The target is the PUA domain of the probable tRNA pseudouridine synthase B from Picrophilus torridus, and the binder is a nanobody.

Target sequence: YPKVIVKETALKNIAHGSDIYPAGIHAITGSPKKGDVVAVYTEKNELVATGTMMVNADEIYDLKVIDIDNVLI

Starting nanobody: DVQLVESGGGLVQPGGSLRLSCAASGFTSSIPIESWFRQAPGKEREFIGAINLRDGKIYYADSEKGRFTISRDNSKNTLYLQMNSLRPEDTAVYYCAALVTDPGNPDTFIQYWGQGTLVTVSS

Numbering is sequential along each chain rather than by an antibody scheme. The target site includes helical Pro22 and Ala23, a strand from His26 to Thr29, the loop residues Gly30 and Ser31, and an acidic, partly hydrophobic loop from Ala57 to Asp62. All structures and effects described here are computed, with each variant judged at its modelled interface rather than measured. Each variant is built on and compared with the template, the best design so far.

F109L, in CDR3, is predicted to leave the stability of the complex about unchanged. Leucine keeps the backbone hydrogen bond to target Ile28 and still rests against Ala57 and Asp58, while the contact with target Ser31 is lost, as is that of binder Trp113 with target Lys7. The aromatic ring seems dispensable, but the starting design remains the template.

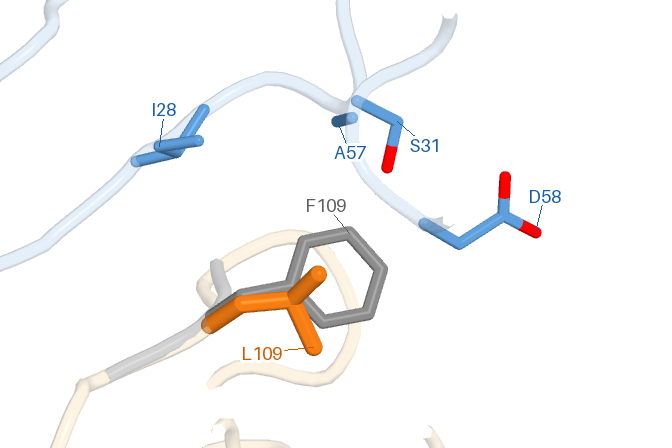
F109L, with the old side chain in gray, the new one in orange, and target Ile28, Ser31, Ala57 and Asp58 in blue. These views use one predicted model apiece and draw its polar contacts as dashes; the text follows the consensus of the predictions, so the two can differ.

R54N/D107Q is predicted to destabilize the complex. In the template, binder Arg54 forms a salt bridge with target Asp58, and binder Asp107 hydrogen-bonds through its backbone to target Gly30 and Ser31. The variant cannot be placed reliably. Losing the charge pair may matter, but either mutation could be responsible.

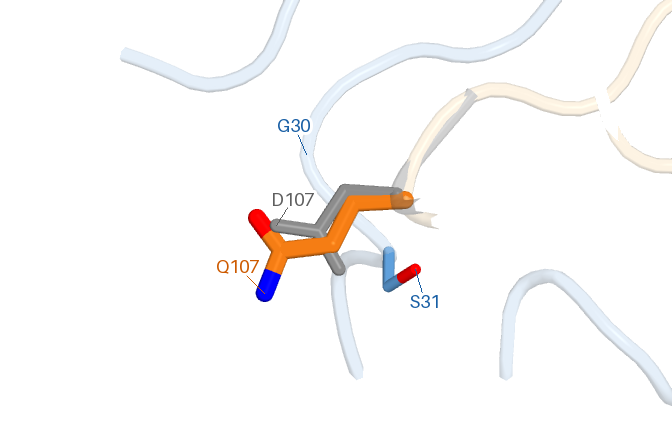
D107Q beside target Gly30 and Ser31.

T108S also lowers the predicted stability of the complex. Binder Thr108 lies against target Thr29, and serine lacks its methyl group. That packing may be what is lost, though the variant's geometry is too uncertain to tell.

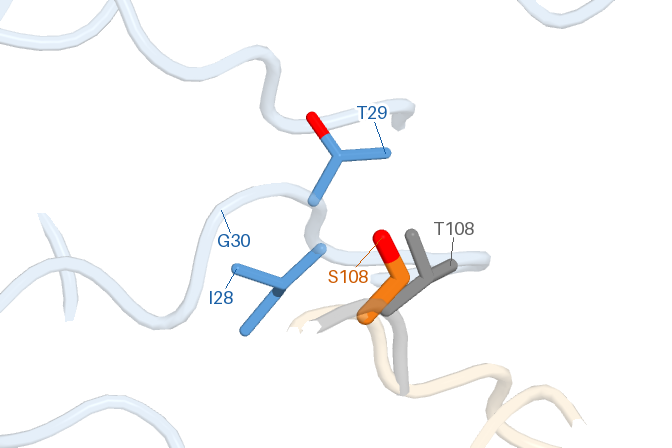
T108S with target Ile28, Thr29 and Gly30.

For A50Q, in CDR2, the prediction is a less stable complex. Binder Ala50 touches target Tyr61, and a longer, polar side chain may not fit there. No dependable arrangement emerges for the variant.

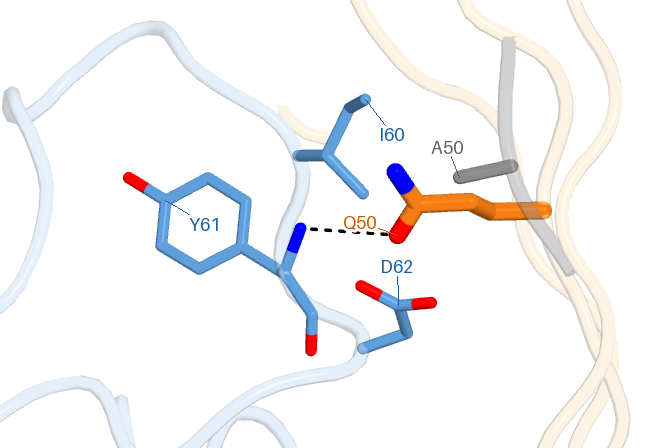
A50Q near target Ile60, Tyr61 and Asp62.

I33F/R54T is expected to destabilize the complex. Binder Ile33 sits against target Asp58, Glu59 and Tyr61, so the pair adds bulk at this loop while removing the salt bridge made by binder Arg54. The new contacts are unresolved, and the two effects cannot be separated.

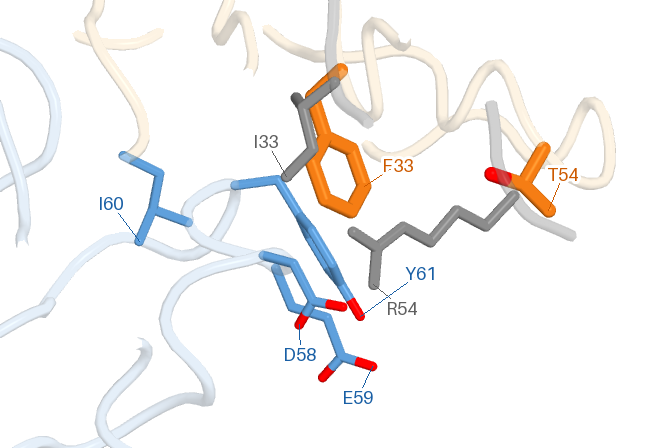
I33F/R54T with target Asp58, Glu59, Ile60 and Tyr61.

Destabilization is likewise predicted for A50V/F109W. Both mutations enlarge side chains that already touch the target, binder Ala50 at Tyr61 and binder Phe109 at Ser31, Ala57 and Asp58. Crowding at either is plausible, but there is no trustworthy model to show it.

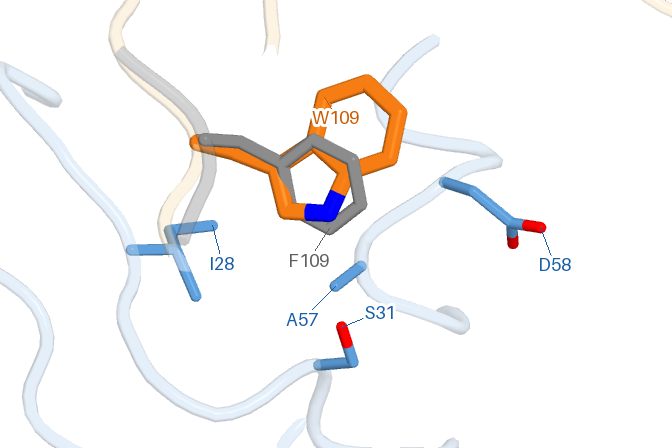
F109W among target Ile28, Ser31, Ala57 and Asp58.

I110H is predicted to destabilize the complex strongly. Binder Ile110 only grazes target His26 and Ala27, and the variant has no well-defined placement, so the contacts do not explain so large an effect. One possibility is that the β-branched isoleucine helps keep CDR3 extended along the target strand.

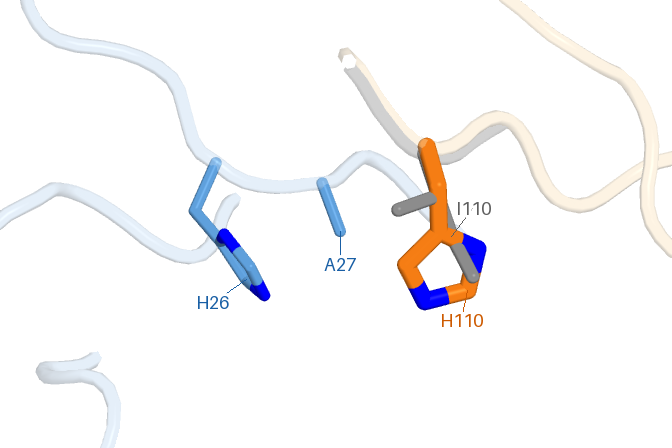
I110H next to target His26 and Ala27.

S35M/D107Y brings a large predicted loss of stability. Binder Ser35 has no consistent contact with the target, whereas binder Asp107 holds onto target Gly30 and Ser31. With the variant's position uncertain, the cause could be methionine disturbing the nanobody itself, tyrosine upsetting the backbone pairing, or both.

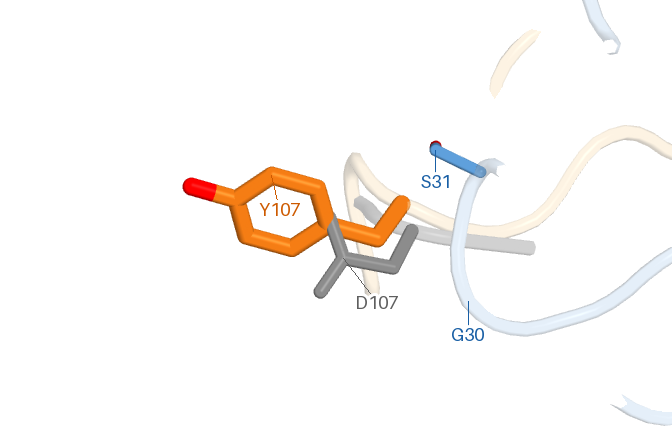
D107Y with target Gly30 and Ser31.

With N105D/T108I, the complex is computed to be much less stable. Binder Asn105 does not regularly touch the target, while binder Thr108 meets target Thr29, and neither replacement can be located with confidence. Both variants lacking Thr108 fare worse, which suggests a preference for threonine, although the added charge may contribute here.

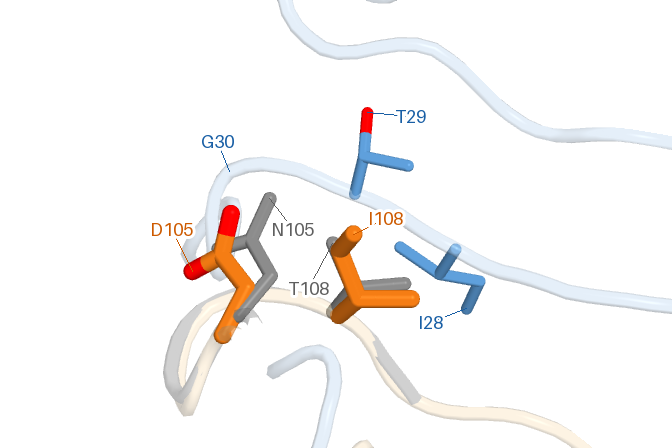
N105D/T108I near target Ile28, Thr29 and Gly30.

N52I, in CDR2, is predicted to stabilize the complex. The asparagine has no lasting target contact, but isoleucine settles against target Tyr61, probably because a nonpolar side chain better complements the ring. Elsewhere, binder Asp107 gains packing with target Ser31, and binder Ile33 loses it with target Asp58. This variant becomes the template.

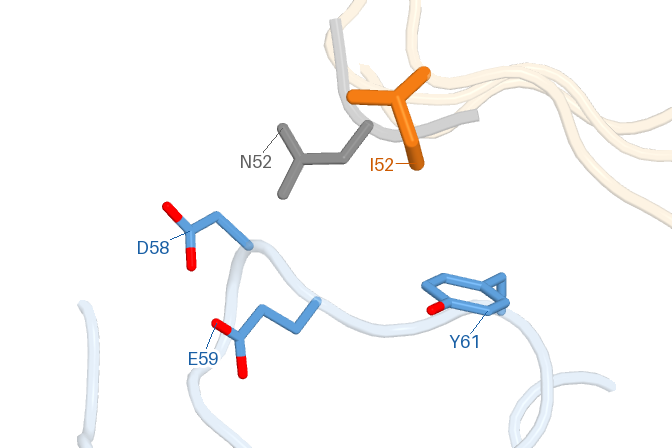
N52I with target Asp58, Glu59 and Tyr61.

Y59L is predicted to destabilize the complex sharply. In the template, binder Tyr59 leans on target Tyr61. Leucine is hydrophobic too, but may lack the reach and flat face that this contact needs; the variant gives no reliable structure to check.

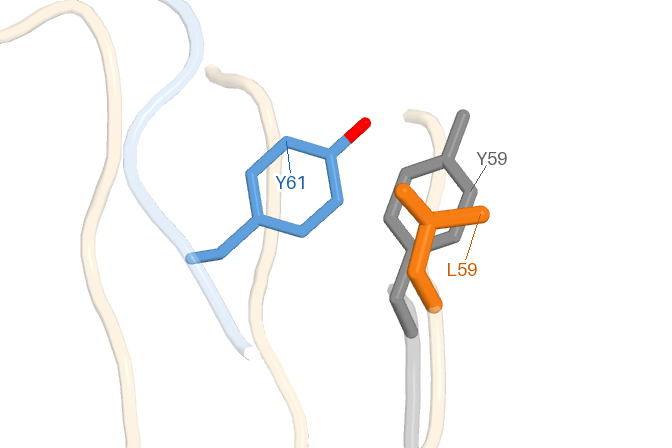
Y59L beside target Tyr61.

I110H, repeated on the template carrying Ile52, again greatly destabilizes the modelled complex. Binder Ile110 still only brushes target His26 and Ala27, and the variant's binding mode is again unclear. The improvement in CDR2 evidently does not make up for the loss of this isoleucine.

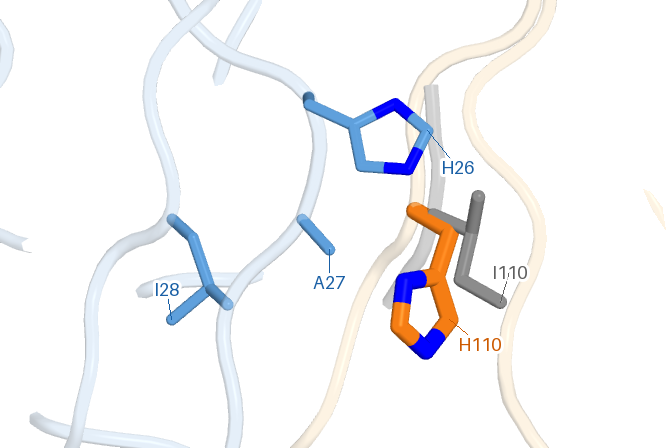
I110H laid onto the template's pose, with target His26, Ala27 and Ile28.

A50Y is predicted to make the complex far less stable. A large ring replaces the methyl group that touches target Tyr61, and no convincing fit results. Glutamine, tyrosine and valine (the last in a pair) all fare worse than alanine, consistent with little room at this position.

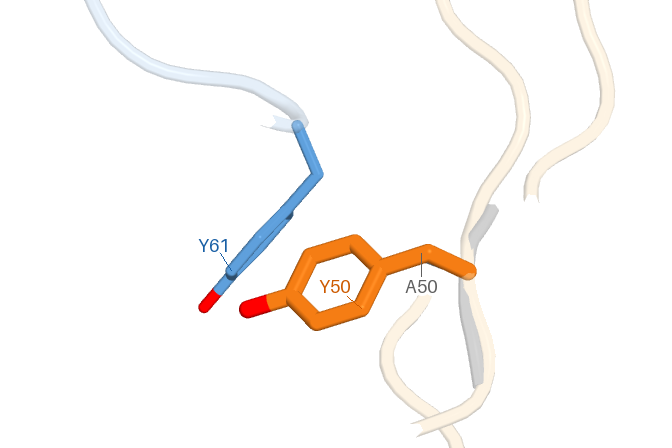
A50Y superimposed on the template's pose, with target Tyr61.

P32I, in CDR1, raises the predicted stability of the complex. Binder Pro32 touches target Asp58 in the starting design but has no persistent contact in the current template. Isoleucine reaches Asp58, presumably covering the nonpolar part of that residue, and removing proline may also let the loop adjust. The template now carries P32I/N52I.

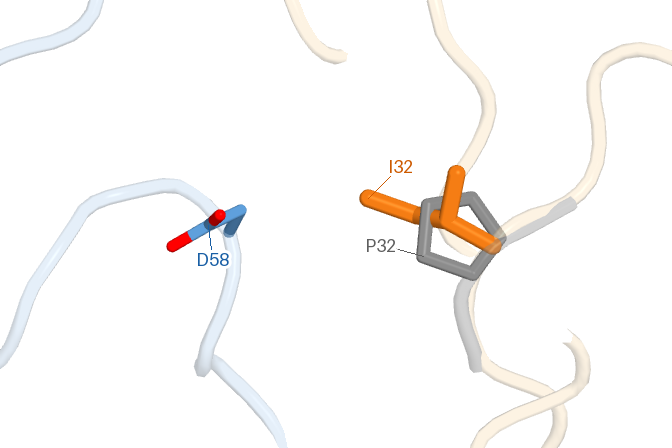
P32I next to target Asp58.

T101R/F109R is predicted to stabilize the complex greatly, and both mutations join the template. Binder position 101 makes no regular target contact before or after. Binder Arg109 keeps the backbone bond to target Ile28 and the packing with Ala57 and Asp58, but loses Ser31. Binder Ile33 and Phe47 shift from target Tyr61 to Ile60, binder Phe37 gains target Pro22, and binder Arg45 no longer sits close to the like charge of target Lys7. Added positive charge may suit the acidic loop, although no new salt bridge appears and neither mutation can be credited alone.

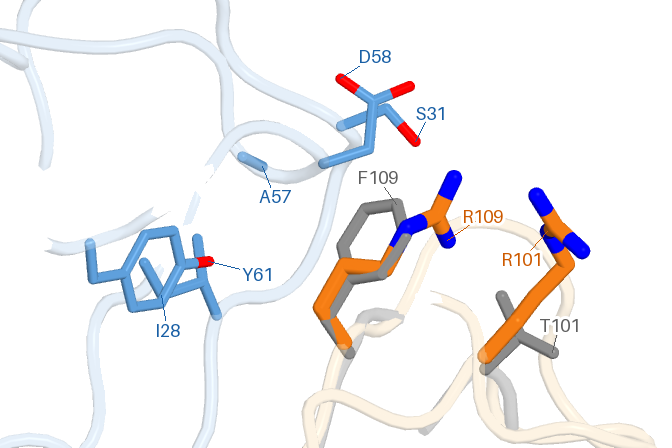
T101R/F109R with target Ile28, Ser31, Ala57, Asp58 and Tyr61.

Q111L is expected to destabilize the complex. Leucine preserves the backbone bond to target His26 and adds a contact with Pro22, but binder Phe37 loses that proline and binder Ile32 loses target Asp58. Binder Ile33 leaves target Ile60 and, with binder Phe47 and Ala50, touches target Tyr61 again. The local gain seems to come at the cost of the wider fit, so Gln111 stays.

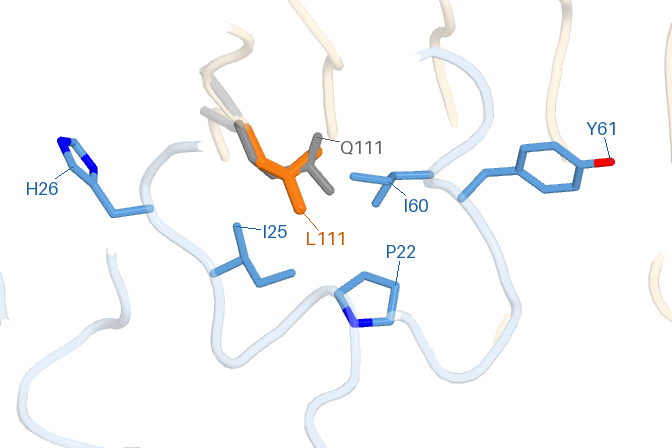
Q111L with target Pro22, Ile25, His26, Ile60 and Tyr61.

For R109T, the prediction is a strongly destabilized complex. Threonine retains the backbone bond to target Ile28 and hydrogen-bonds to the backbone of Ala57, but gives up packing with Ala57 and Asp58. Binder Ile33 and Phe47 return from target Ile60 to Tyr61, binder Phe37 loses target Pro22, and binder Arg45 again approaches target Lys7. Because Arg101 is still present, it appears unable to sustain the template's arrangement with threonine at 109. Arg109 is kept.

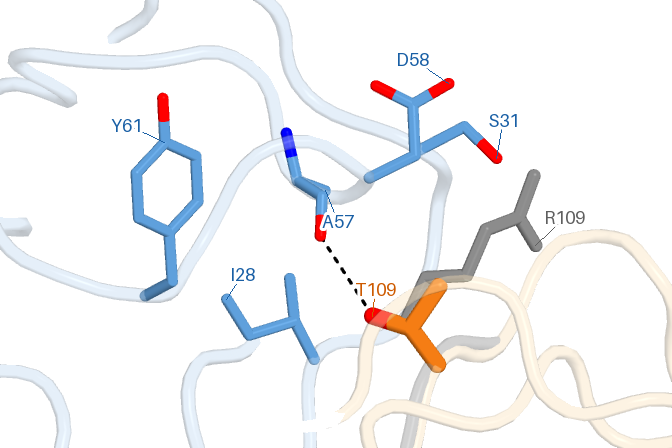
R109T with target Ile28, Ser31, Ala57, Asp58 and Tyr61.

The best design overall is P32I/N52I/T101R/F109R, which has a confidently modelled interface and is predicted to form a far more stable complex than the starting nanobody.

Final sequence: DVQLVESGGGLVQPGGSLRLSCAASGFTSSIIIESWFRQAPGKEREFIGAIILRDGKIYYADSEKGRFTISRDNSKNTLYLQMNSLRPEDTAVYYCAALVRDPGNPDTRIQYWGQGTLVTVSS

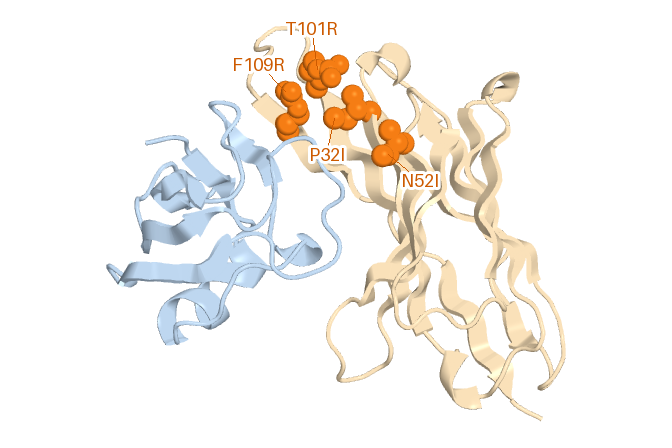
The final complex, with the target in pale blue, the binder in pale orange, and side chains that differ from the start as orange spheres.

Against this target, the predictions favor a CDR3 that pairs backbone to backbone with the strand and adjoining loop: binder Asp107 with target Gly30 and Ser31, binder Arg109 with target Ile28, and binder Gln111 with target His26. Side chains still matter along this stretch. Thr108, Ile110 and Gln111 are best retained, and position 109 appears to need enough length to lie against target Ala57 and Asp58, with arginine doing best alongside Arg101.

They also favor a hydrophobic face against the target loop from Asp58 to Asp62, built from binder isoleucines at 32, 33 and 52, aromatic Phe47 and Tyr59, Leu99 and a small Ala50. Framework Phe37 and Trp113 cover the target helix at Pro22. The changes to avoid are enlarging binder position 50, putting leucine at 59 or 111, histidine at 110 or serine at 108, and shortening 109 to threonine.